Researcher: The site on Ribonuclease Z from Flavobacteriia is mostly helical, with leucines set among acidic side chains and lysines. How does a nanobody cover the greasy parts while accommodating the charges around them?

The target sequence is: MKIDQNSKYTLLYADEENIKVFLEKLNNELDNLEKENIIVTFSDNFKRKKEDFLLFLDIAAHKKELGTSFVLVYKDIDADDYPEDFNIVPTLTEAEDILDMEAMERELGF

The starting nanobody is: QWQLVESGGGLVQAGGSLRLSCTASGFSVSSGLMGWYRQTAGNEREWVAFISKDGQTNYADSVKGRFTISRDNAKNTVYLQMNSLKPEDTAVYYCATYSFISTGLYDYWGQGTPVTVSS

In silico complex, binder last:
Amino acid sequence: MKIDQNSKYTLLYADEENIKVFLEKLNNELDNLEKENIIVTFSDNFKRKKEDFLLFLDIAAHKKELGTSFVLVYKDIDADDYPEDFNIVPTLTEAEDILDMEAMERELGF
Amino acid sequence: QWQLVESGGGLVQAGGSLRLSCTASGFSVSSGLMGWYRQTAGNEREWVAFISKDGQTNYADSVKGRFTISRDNAKNTVYLQMNSLKPEDTAVYYCATYSFISTGLYDYWGQGTPVTVSS
């Protein structure tokens, strides 16, 4: 797992052997990232099944309770395969747009 | 110490219904993501359904509209209600969890319960 921070979010790059190894490392970092917006990206050859991204549901819900954003970026994703309020998008630009939208919603009291 | 025990499998006619149960010991079924998988001989396990900590449910396309995952926290049990069963639903069904306990992510699997759907 590679970590790159900027003023708007922490970018995580998943290059682990599989989704479970990445999730364990992410879970160990969550306390350090409590106040951070998180975008997760994946290596091109990252091994996964379509349903593996559902393993992030509880982490995403936790980040939402903390008043932060959590977004997955995966090429060739079909958003219809996932819950409507689960943030998974095909590009980093779309992920950044979600962060901006959610920050504005929080300022307006939504 | 942690254990998942599936039950409720058996032989059923096509178009019939069956309810599988998965009872947990050593942890709470409400502490993390719970799910069902199935496996036919010579194939990898296929994901069937998940229920999240907050109760959100998700299903594989092949079972959507026919199967329902639910949870009873008082019995520490997760259910899979299988309706309109087809011969292609024949498999060994496994319960699984992906749960955070104390300091880590844990995944556990039951022993499986066989389901046979005859035509």
């Amino acid at each position: 797992m590679k970590i790159d921070q900027n003023s708007k979010y922490t970018l995580l790059y998943a290059d682990e052997e599989n989704i479970k190894v990445f999730l364990e490392k992410l879970n160990n970092e969550l306390d350090n990232l409590e106040k951070e917006n998180i975008i997760v990206t994946f290596s091109d050859n990252f091994k996964r099944k379509k349903e593996d991204f559902l393993l992030f549901l509880d982490i995403a819900a936790h980040k939402k309770e903390l008043g932060t954003s959590f977004v997955l970026v995966y090429k060739d994703i079909d958003a219809d395969d996932y819950p409507e309020d689960f943030n998974i998008v095909p590009t980093l630009t779309e992920a950044e747009d979600i962060l901006d939208m959610e920050a504005m919603e929080r300022e307006l009291g939504f | 110490q942690w254990q998942l025990v599936e039950s409720g499998g058996g032989l059923v006619q096509a178009g019939g219904s069956l309810r599988l149960s998965c009872t947990a010991s050593g942890f709470s079924v409400s502490s993390g993501l719970m799910g069902w998988y199935r496996q036919t001989a010579g194939n990898e396990r296929e994901w069937v359904a998940f229920i999240s900590k907050d109760g959100q449910t998700n299903y594989a396309d092949s079972v959507k509209g026919r199967f329902t995952i639910s949870r009873d926290n008082a019995k520490n049990t997760v259910y899979l209600q299988m309706n309109s069963l087809k011969p292609e639903d024949t498999a060994v069904y496994y319960c699984a969890t992906y749960s955070f306990i104390s300091t880590g992510l844990y995944d556990y699997w039951g022993q499986g319960t066989p389901v046979t759907v005859s035509s």

Modeller: The structures and outcomes here are all computed predictions, not assay results. Numbering is sequential along each chain, with no antibody scheme. In the starting model, all three binder CDR loops and some framework residues meet a surface around target L54 and L55. Each variant is compared with the parent, meaning the best design so far.

Researcher: Should the F50Y variant of the binder bind worse than the parent?

Modeller: Yes, it is predicted to bind far worse. In the parent, F50 of CDR2 rests against target L54 and L55. With tyrosine, no reliable binding pose emerges. The added hydroxyl may be costly to bury against leucines, which offer it no polar side-chain partner.

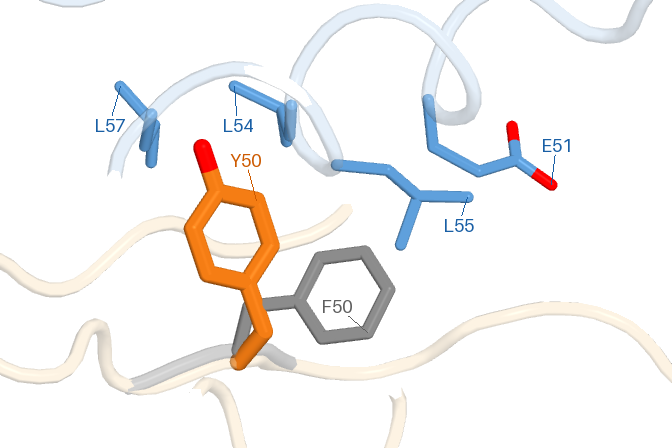
F50Y is overlaid on the parent's pose, with the old side chain gray, the new one orange, and target E51, L54, L55 and L57 blue. Dashes in these pictures mark polar contacts in a single prediction; only those that persist from model to model count as bonds in the text.

Researcher: Predict the consequence of F50L for target engagement.

Modeller: Probably little change, so the parent stays. Leucine keeps the contact with target L54 and gives up L55, while binder L33 gains packing against target D58. A smaller hydrocarbon seems acceptable here, so the aromatic ring may be dispensable.

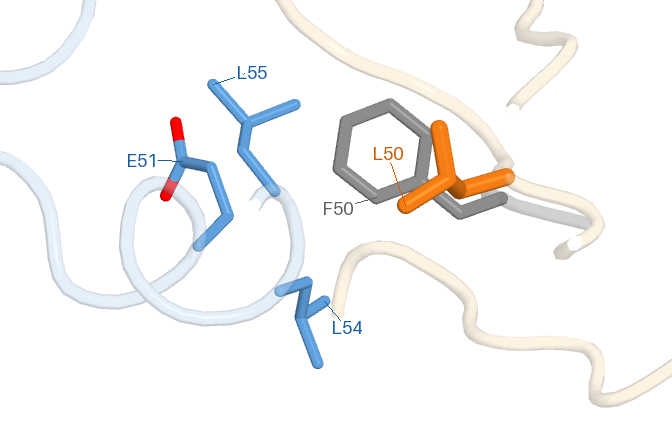
F50L is shown with target E51, L54 and L55.

Researcher: Does L33Y reduce the binder's affinity?

Modeller: Yes, predicted affinity falls sharply. L33 in CDR1 sits against target L55 and makes a backbone hydrogen bond with target D58. The tyrosine variant cannot be placed with confidence, perhaps because the ring needs more room than this spot offers.

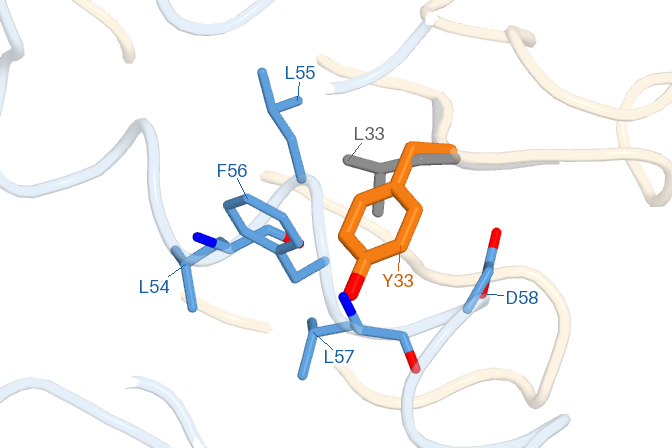
L33Y is overlaid on the parent's pose, beside target L54, L55, F56, L57 and D58.

Researcher: Should Y98V bind worse than the parent?

Modeller: No, it is expected to bind about as well, and it is not carried forward. Y98 in CDR3 touches target K20 and L55, whereas valine reaches only L55. Elsewhere, binder K53 gains a salt bridge to target E65 and binder F100 meets target L23, while binder E44 loses its bridge to target K49. These changes may offset one another.

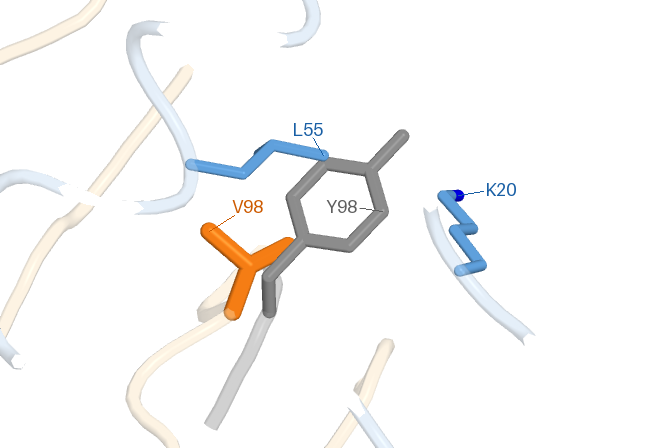
Y98V is shown with target K20 and L55.

Researcher: What is the predicted consequence of S52I?

Modeller: Probably much weaker engagement. The small S52 in CDR2 lies against target L57, and with isoleucine the complex has no dependable pose. A hydrophobic residue might seem a natural partner for leucine, but the branched side chain may simply not fit.

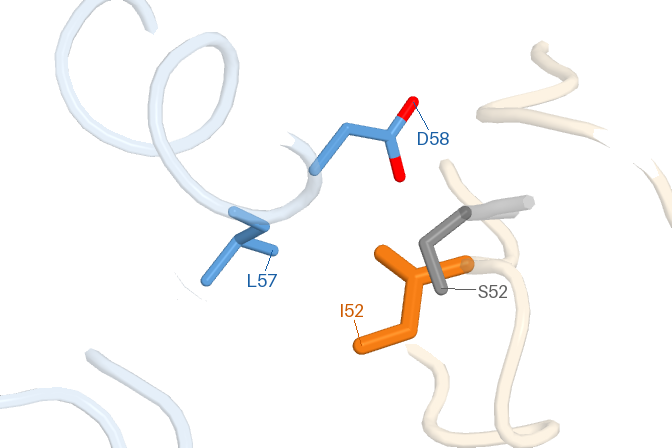
S52I is shown with target L57 and D58.

Researcher: Does S52Y reduce affinity?

Modeller: Yes, the modelled loss is large. Serine's contact with target L57 gives way to an uncertain pose. Tyrosine retains a hydroxyl but carries it on a long, rigid ring, so size is a plausible cause.

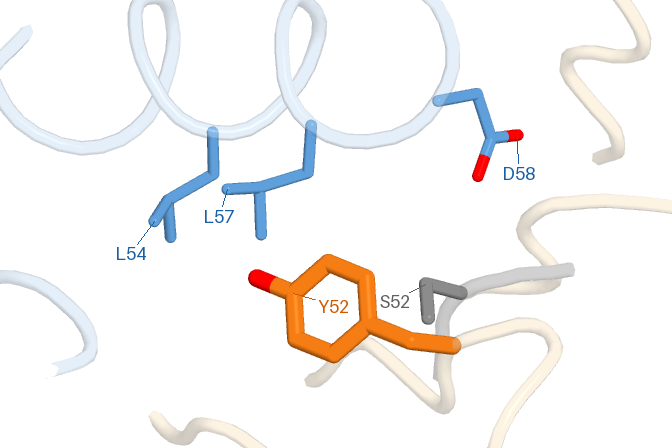
S52Y is shown with target L54, L57 and D58.

Researcher: Should S52H bind worse than the parent?

Modeller: Yes, it is predicted to be worse, though by less than isoleucine or tyrosine. Again there is no trustworthy pose to inspect. Three chemically different, larger residues all lose, which suggests that space beside target L57 is tight.

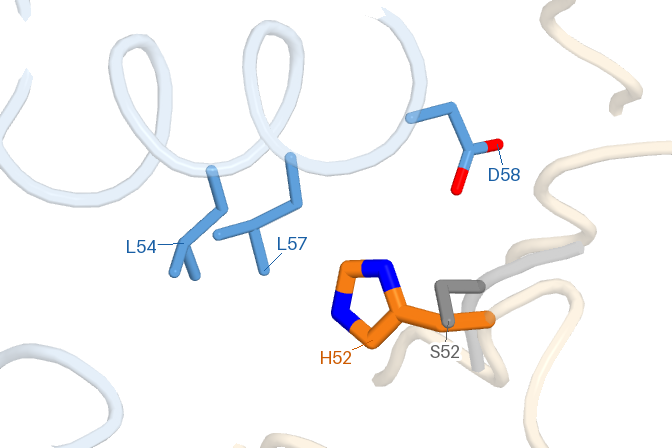
S52H is shown with target L54, L57 and D58.

Researcher: Predict what T103L does to engagement.

Modeller: Probably no real change, and threonine stays. T103 in CDR3 only grazes target N27 and N28, and leucine finds no lasting contact. Binder I101 picks up target H62, while binder S52 loses target L57. Position 103 appears to contribute little with either residue.

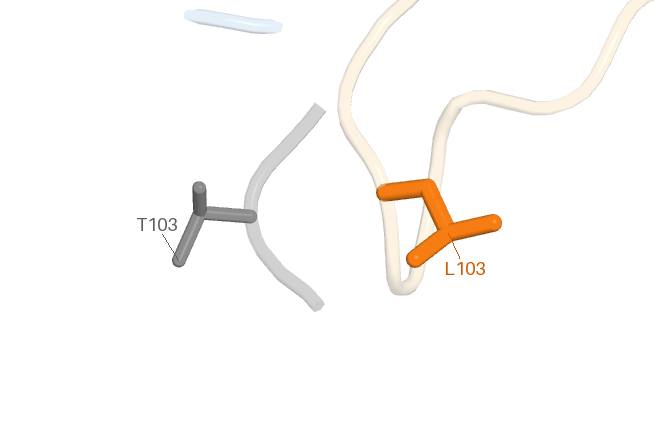
T103L is shown with the parent overlaid on the new pose and no target residue close enough to draw.

Researcher: Does D107E reduce affinity?

Modeller: No, it raises predicted affinity, and this variant becomes the parent. Both aspartate and glutamate at this CDR3 position form a salt bridge with target K20, so the contacts alone do not explain the gain. Glutamate's extra methylene may let the charges meet with less strain.

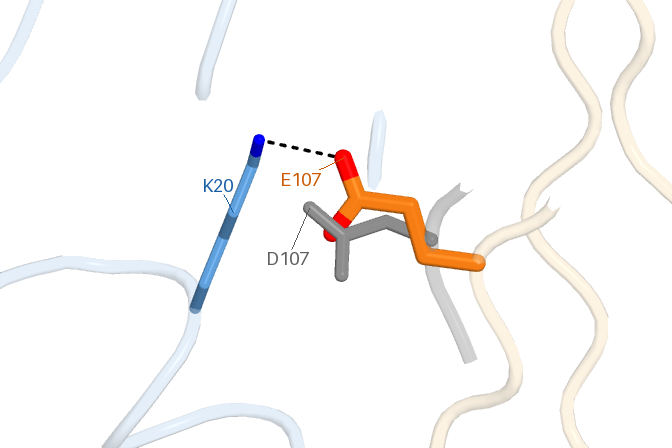
D107E is shown with target K20.

Researcher: Should N58A bind worse than this new parent?

Modeller: No, it is expected to bind better, and it is carried forward with D107E. Binder N58 in CDR2 contacts target L54 and P83, while alanine keeps only L54. Removing a polar amide from these nonpolar neighbours may avoid the cost of stripping away its water, outweighing the lost contact.

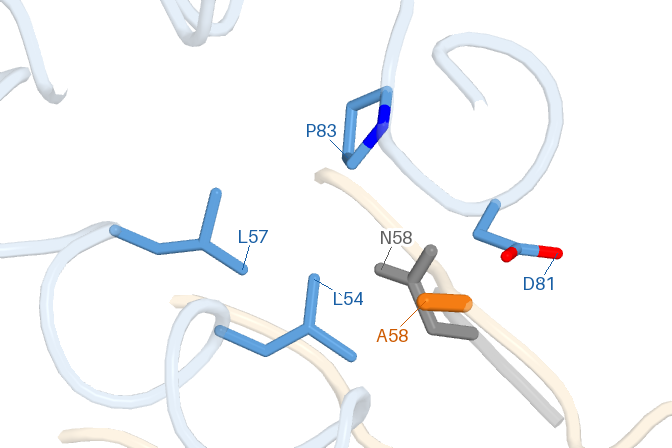
N58A is shown with target L54, L57, D81 and P83.

Researcher: Predict the consequence of Y98V on this parent.

Modeller: Probably weaker engagement. Tyrosine lies against target K20 and L55, but valine now only brushes L55. The same substitution is about neutral in the starting design, so its effect seems to depend on background. With E107 and A58 present, the compensating contacts do not appear, though neither residue can be singled out as the cause.

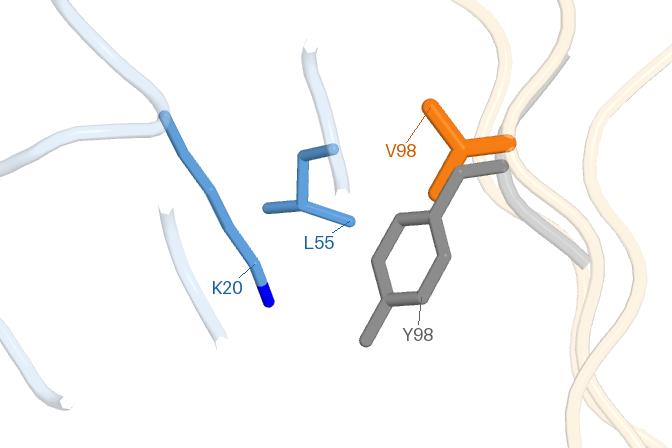
Y98V is shown with target K20 and L55.

Researcher: Does D54A reduce affinity?

Modeller: No, computed affinity rises, and D54A joins the parent. Binder D54 in CDR2 holds a negative charge close to target E65. Alanine makes only glancing contact with target D58 and A61, so relief of repulsion is the likely benefit. Binder Q56 also gains a hydrogen bond to target D85, which may contribute.

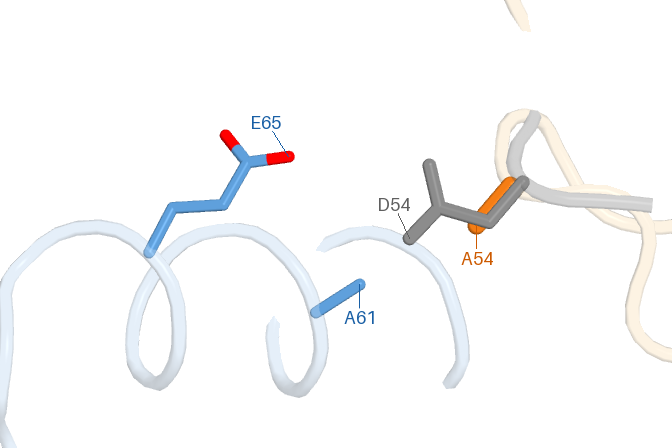
D54A is shown with target A61 and E65.

Researcher: Should L33F bind worse than the parent?

Modeller: Yes, far worse in the prediction. Phenylalanine presses against target L55 and D58, but leucine's backbone hydrogen bond with D58 is gone. Binder F50 and Q56 both gain contact with target L57, without rescuing the variant. The ring may push the backbone out of position.

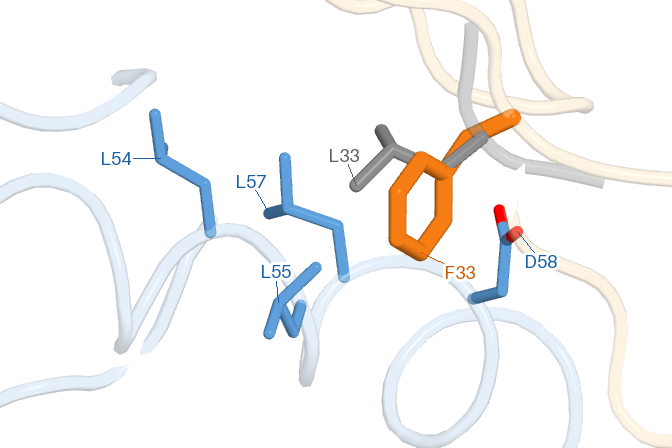
L33F is shown with target L54, L55, L57 and D58.

Researcher: What is the predicted consequence of L105E?

Modeller: Probably weaker engagement. In this parent, L105 of CDR3 leans on target K20 and E24, whereas glutamate holds no stable contact. Those charged residues have hydrocarbon stems that leucine can cover. A carboxylate suits that role poorly and may also be repelled by E24.

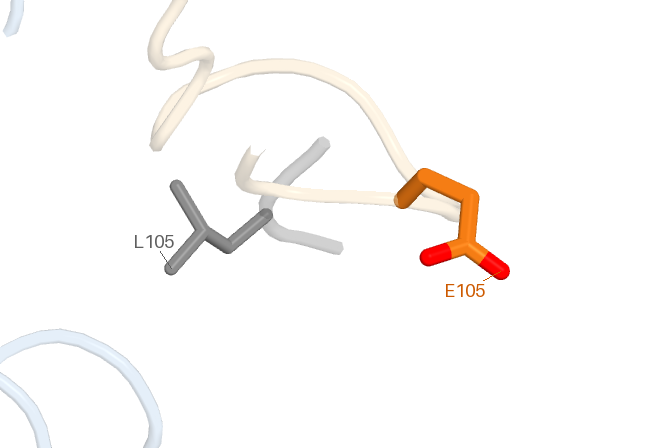
L105E is shown with the parent overlaid on the new pose and no target residue near enough to draw.

Researcher: Does F100S reduce affinity?

Modeller: Yes, it lowers predicted affinity. F100 in CDR3 covers target L23 and N27, while serine scarcely reaches N27. The small polar side chain probably cannot replace the broad nonpolar surface that the ring lays against this helix.

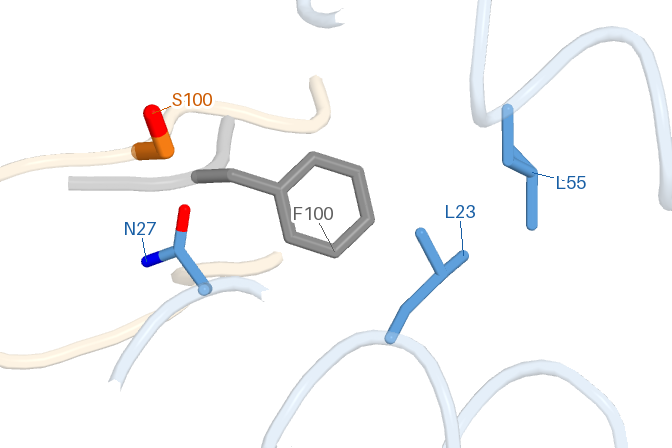
F100S is shown with target L23, N27 and L55.

Researcher: Should Y98G bind worse than the parent?

Modeller: Yes, it is expected to bind worse. Glycine loses tyrosine's contacts with target K20 and L55 and makes no persistent ones of its own. It may also loosen the loop. Together with the second valine result, this suggests that these later parents rely on the reach of Y98.

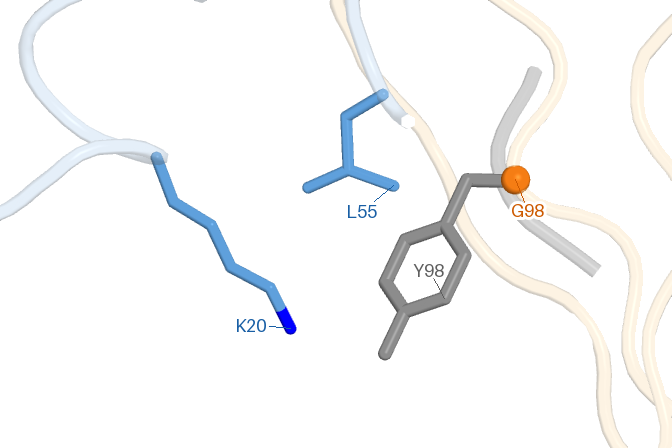
Y98G is shown with target K20 and L55.

Researcher: Predict the consequence of L33Y on the current parent.

Modeller: Probably much weaker engagement, as in the starting design. Here tyrosine contacts target L55 and D58 and hydrogen bonds to their backbone. Those bonds take the place of leucine's backbone bond with D58, and binder F50 loses target L55. Both aromatic substitutions fare badly, which points to bulk disturbing the fit despite the new bonds.

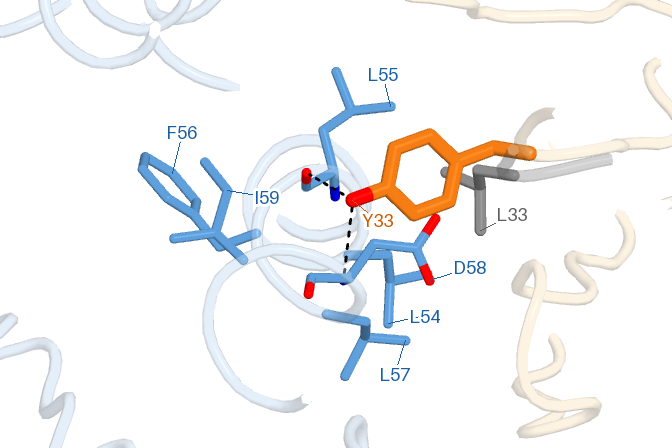
L33Y is shown with target L54, L55, F56, L57, D58 and I59.

Researcher: Does A58Y reduce affinity?

Modeller: Yes, predicted affinity drops steeply. Binder A58 touches target L54, and tyrosine extends to L57 and P83 as well. CDR3 also gains contacts, including a hydrogen bond from binder Y98 to target K20. However, binder S52 loses target L57 and binder Q56 loses target P83. The ring may win its contacts by displacing its CDR2 neighbours.

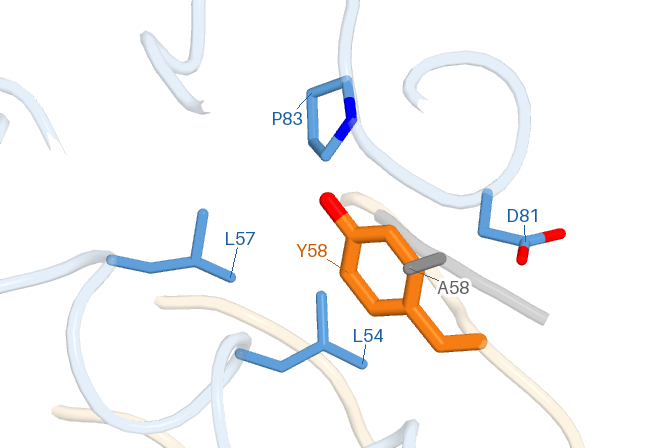
A58Y is shown with target L54, L57, D81 and P83.

Researcher: Which design is best overall?

Modeller: The one carrying D107E, N58A and D54A. It is predicted to bind far better than the starting nanobody, and its interface is modelled with confidence.

Its sequence is: QWQLVESGGGLVQAGGSLRLSCTASGFSVSSGLMGWYRQTAGNEREWVAFISKAGQTAYADSVKGRFTISRDNAKNTVYLQMNSLKPEDTAVYYCATYSFISTGLYEYWGQGTPVTVSS

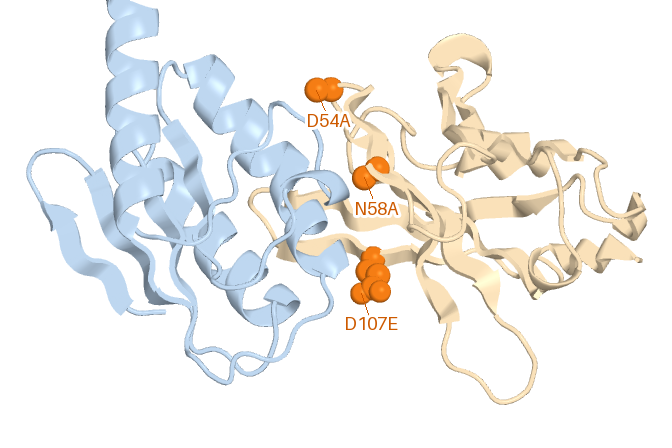
The final complex has the target in pale blue and the binder in pale orange, with the D54A, N58A and D107E side chains as orange spheres.

Researcher: What does this target want from a binder?

Modeller: The predictions favor a closely fitted nonpolar centre over target L54, L55 and L57. On the binder, that means leucine at 33, with its backbone hydrogen bond, phenylalanine or leucine at 50, and small residues nearby: serine at 52 and alanine at 58. In CDR3, they favor the large side chains of Y98, F100 and L105 against the target helix that carries K20 to N27.

Among the charges, they favor glutamate over aspartate at binder 107, opposite target K20, and neutral alanine at binder 54, near target E65. The final model also sets framework W47 against target E51 and L54, and pairs binder E44, D61 and K64 with target K49, K50 and D81 respectively, though no variant tests those positions.

The predictions argue against aromatic rings at binder 33, tyrosine at 50 or 58, larger residues at 52, acidic side chains at 54 or 105, and shrinking 98 or 100 in the final design. They favor side chains that fit the available space and leave their neighbours' contacts intact, even over ones that touch more of the target.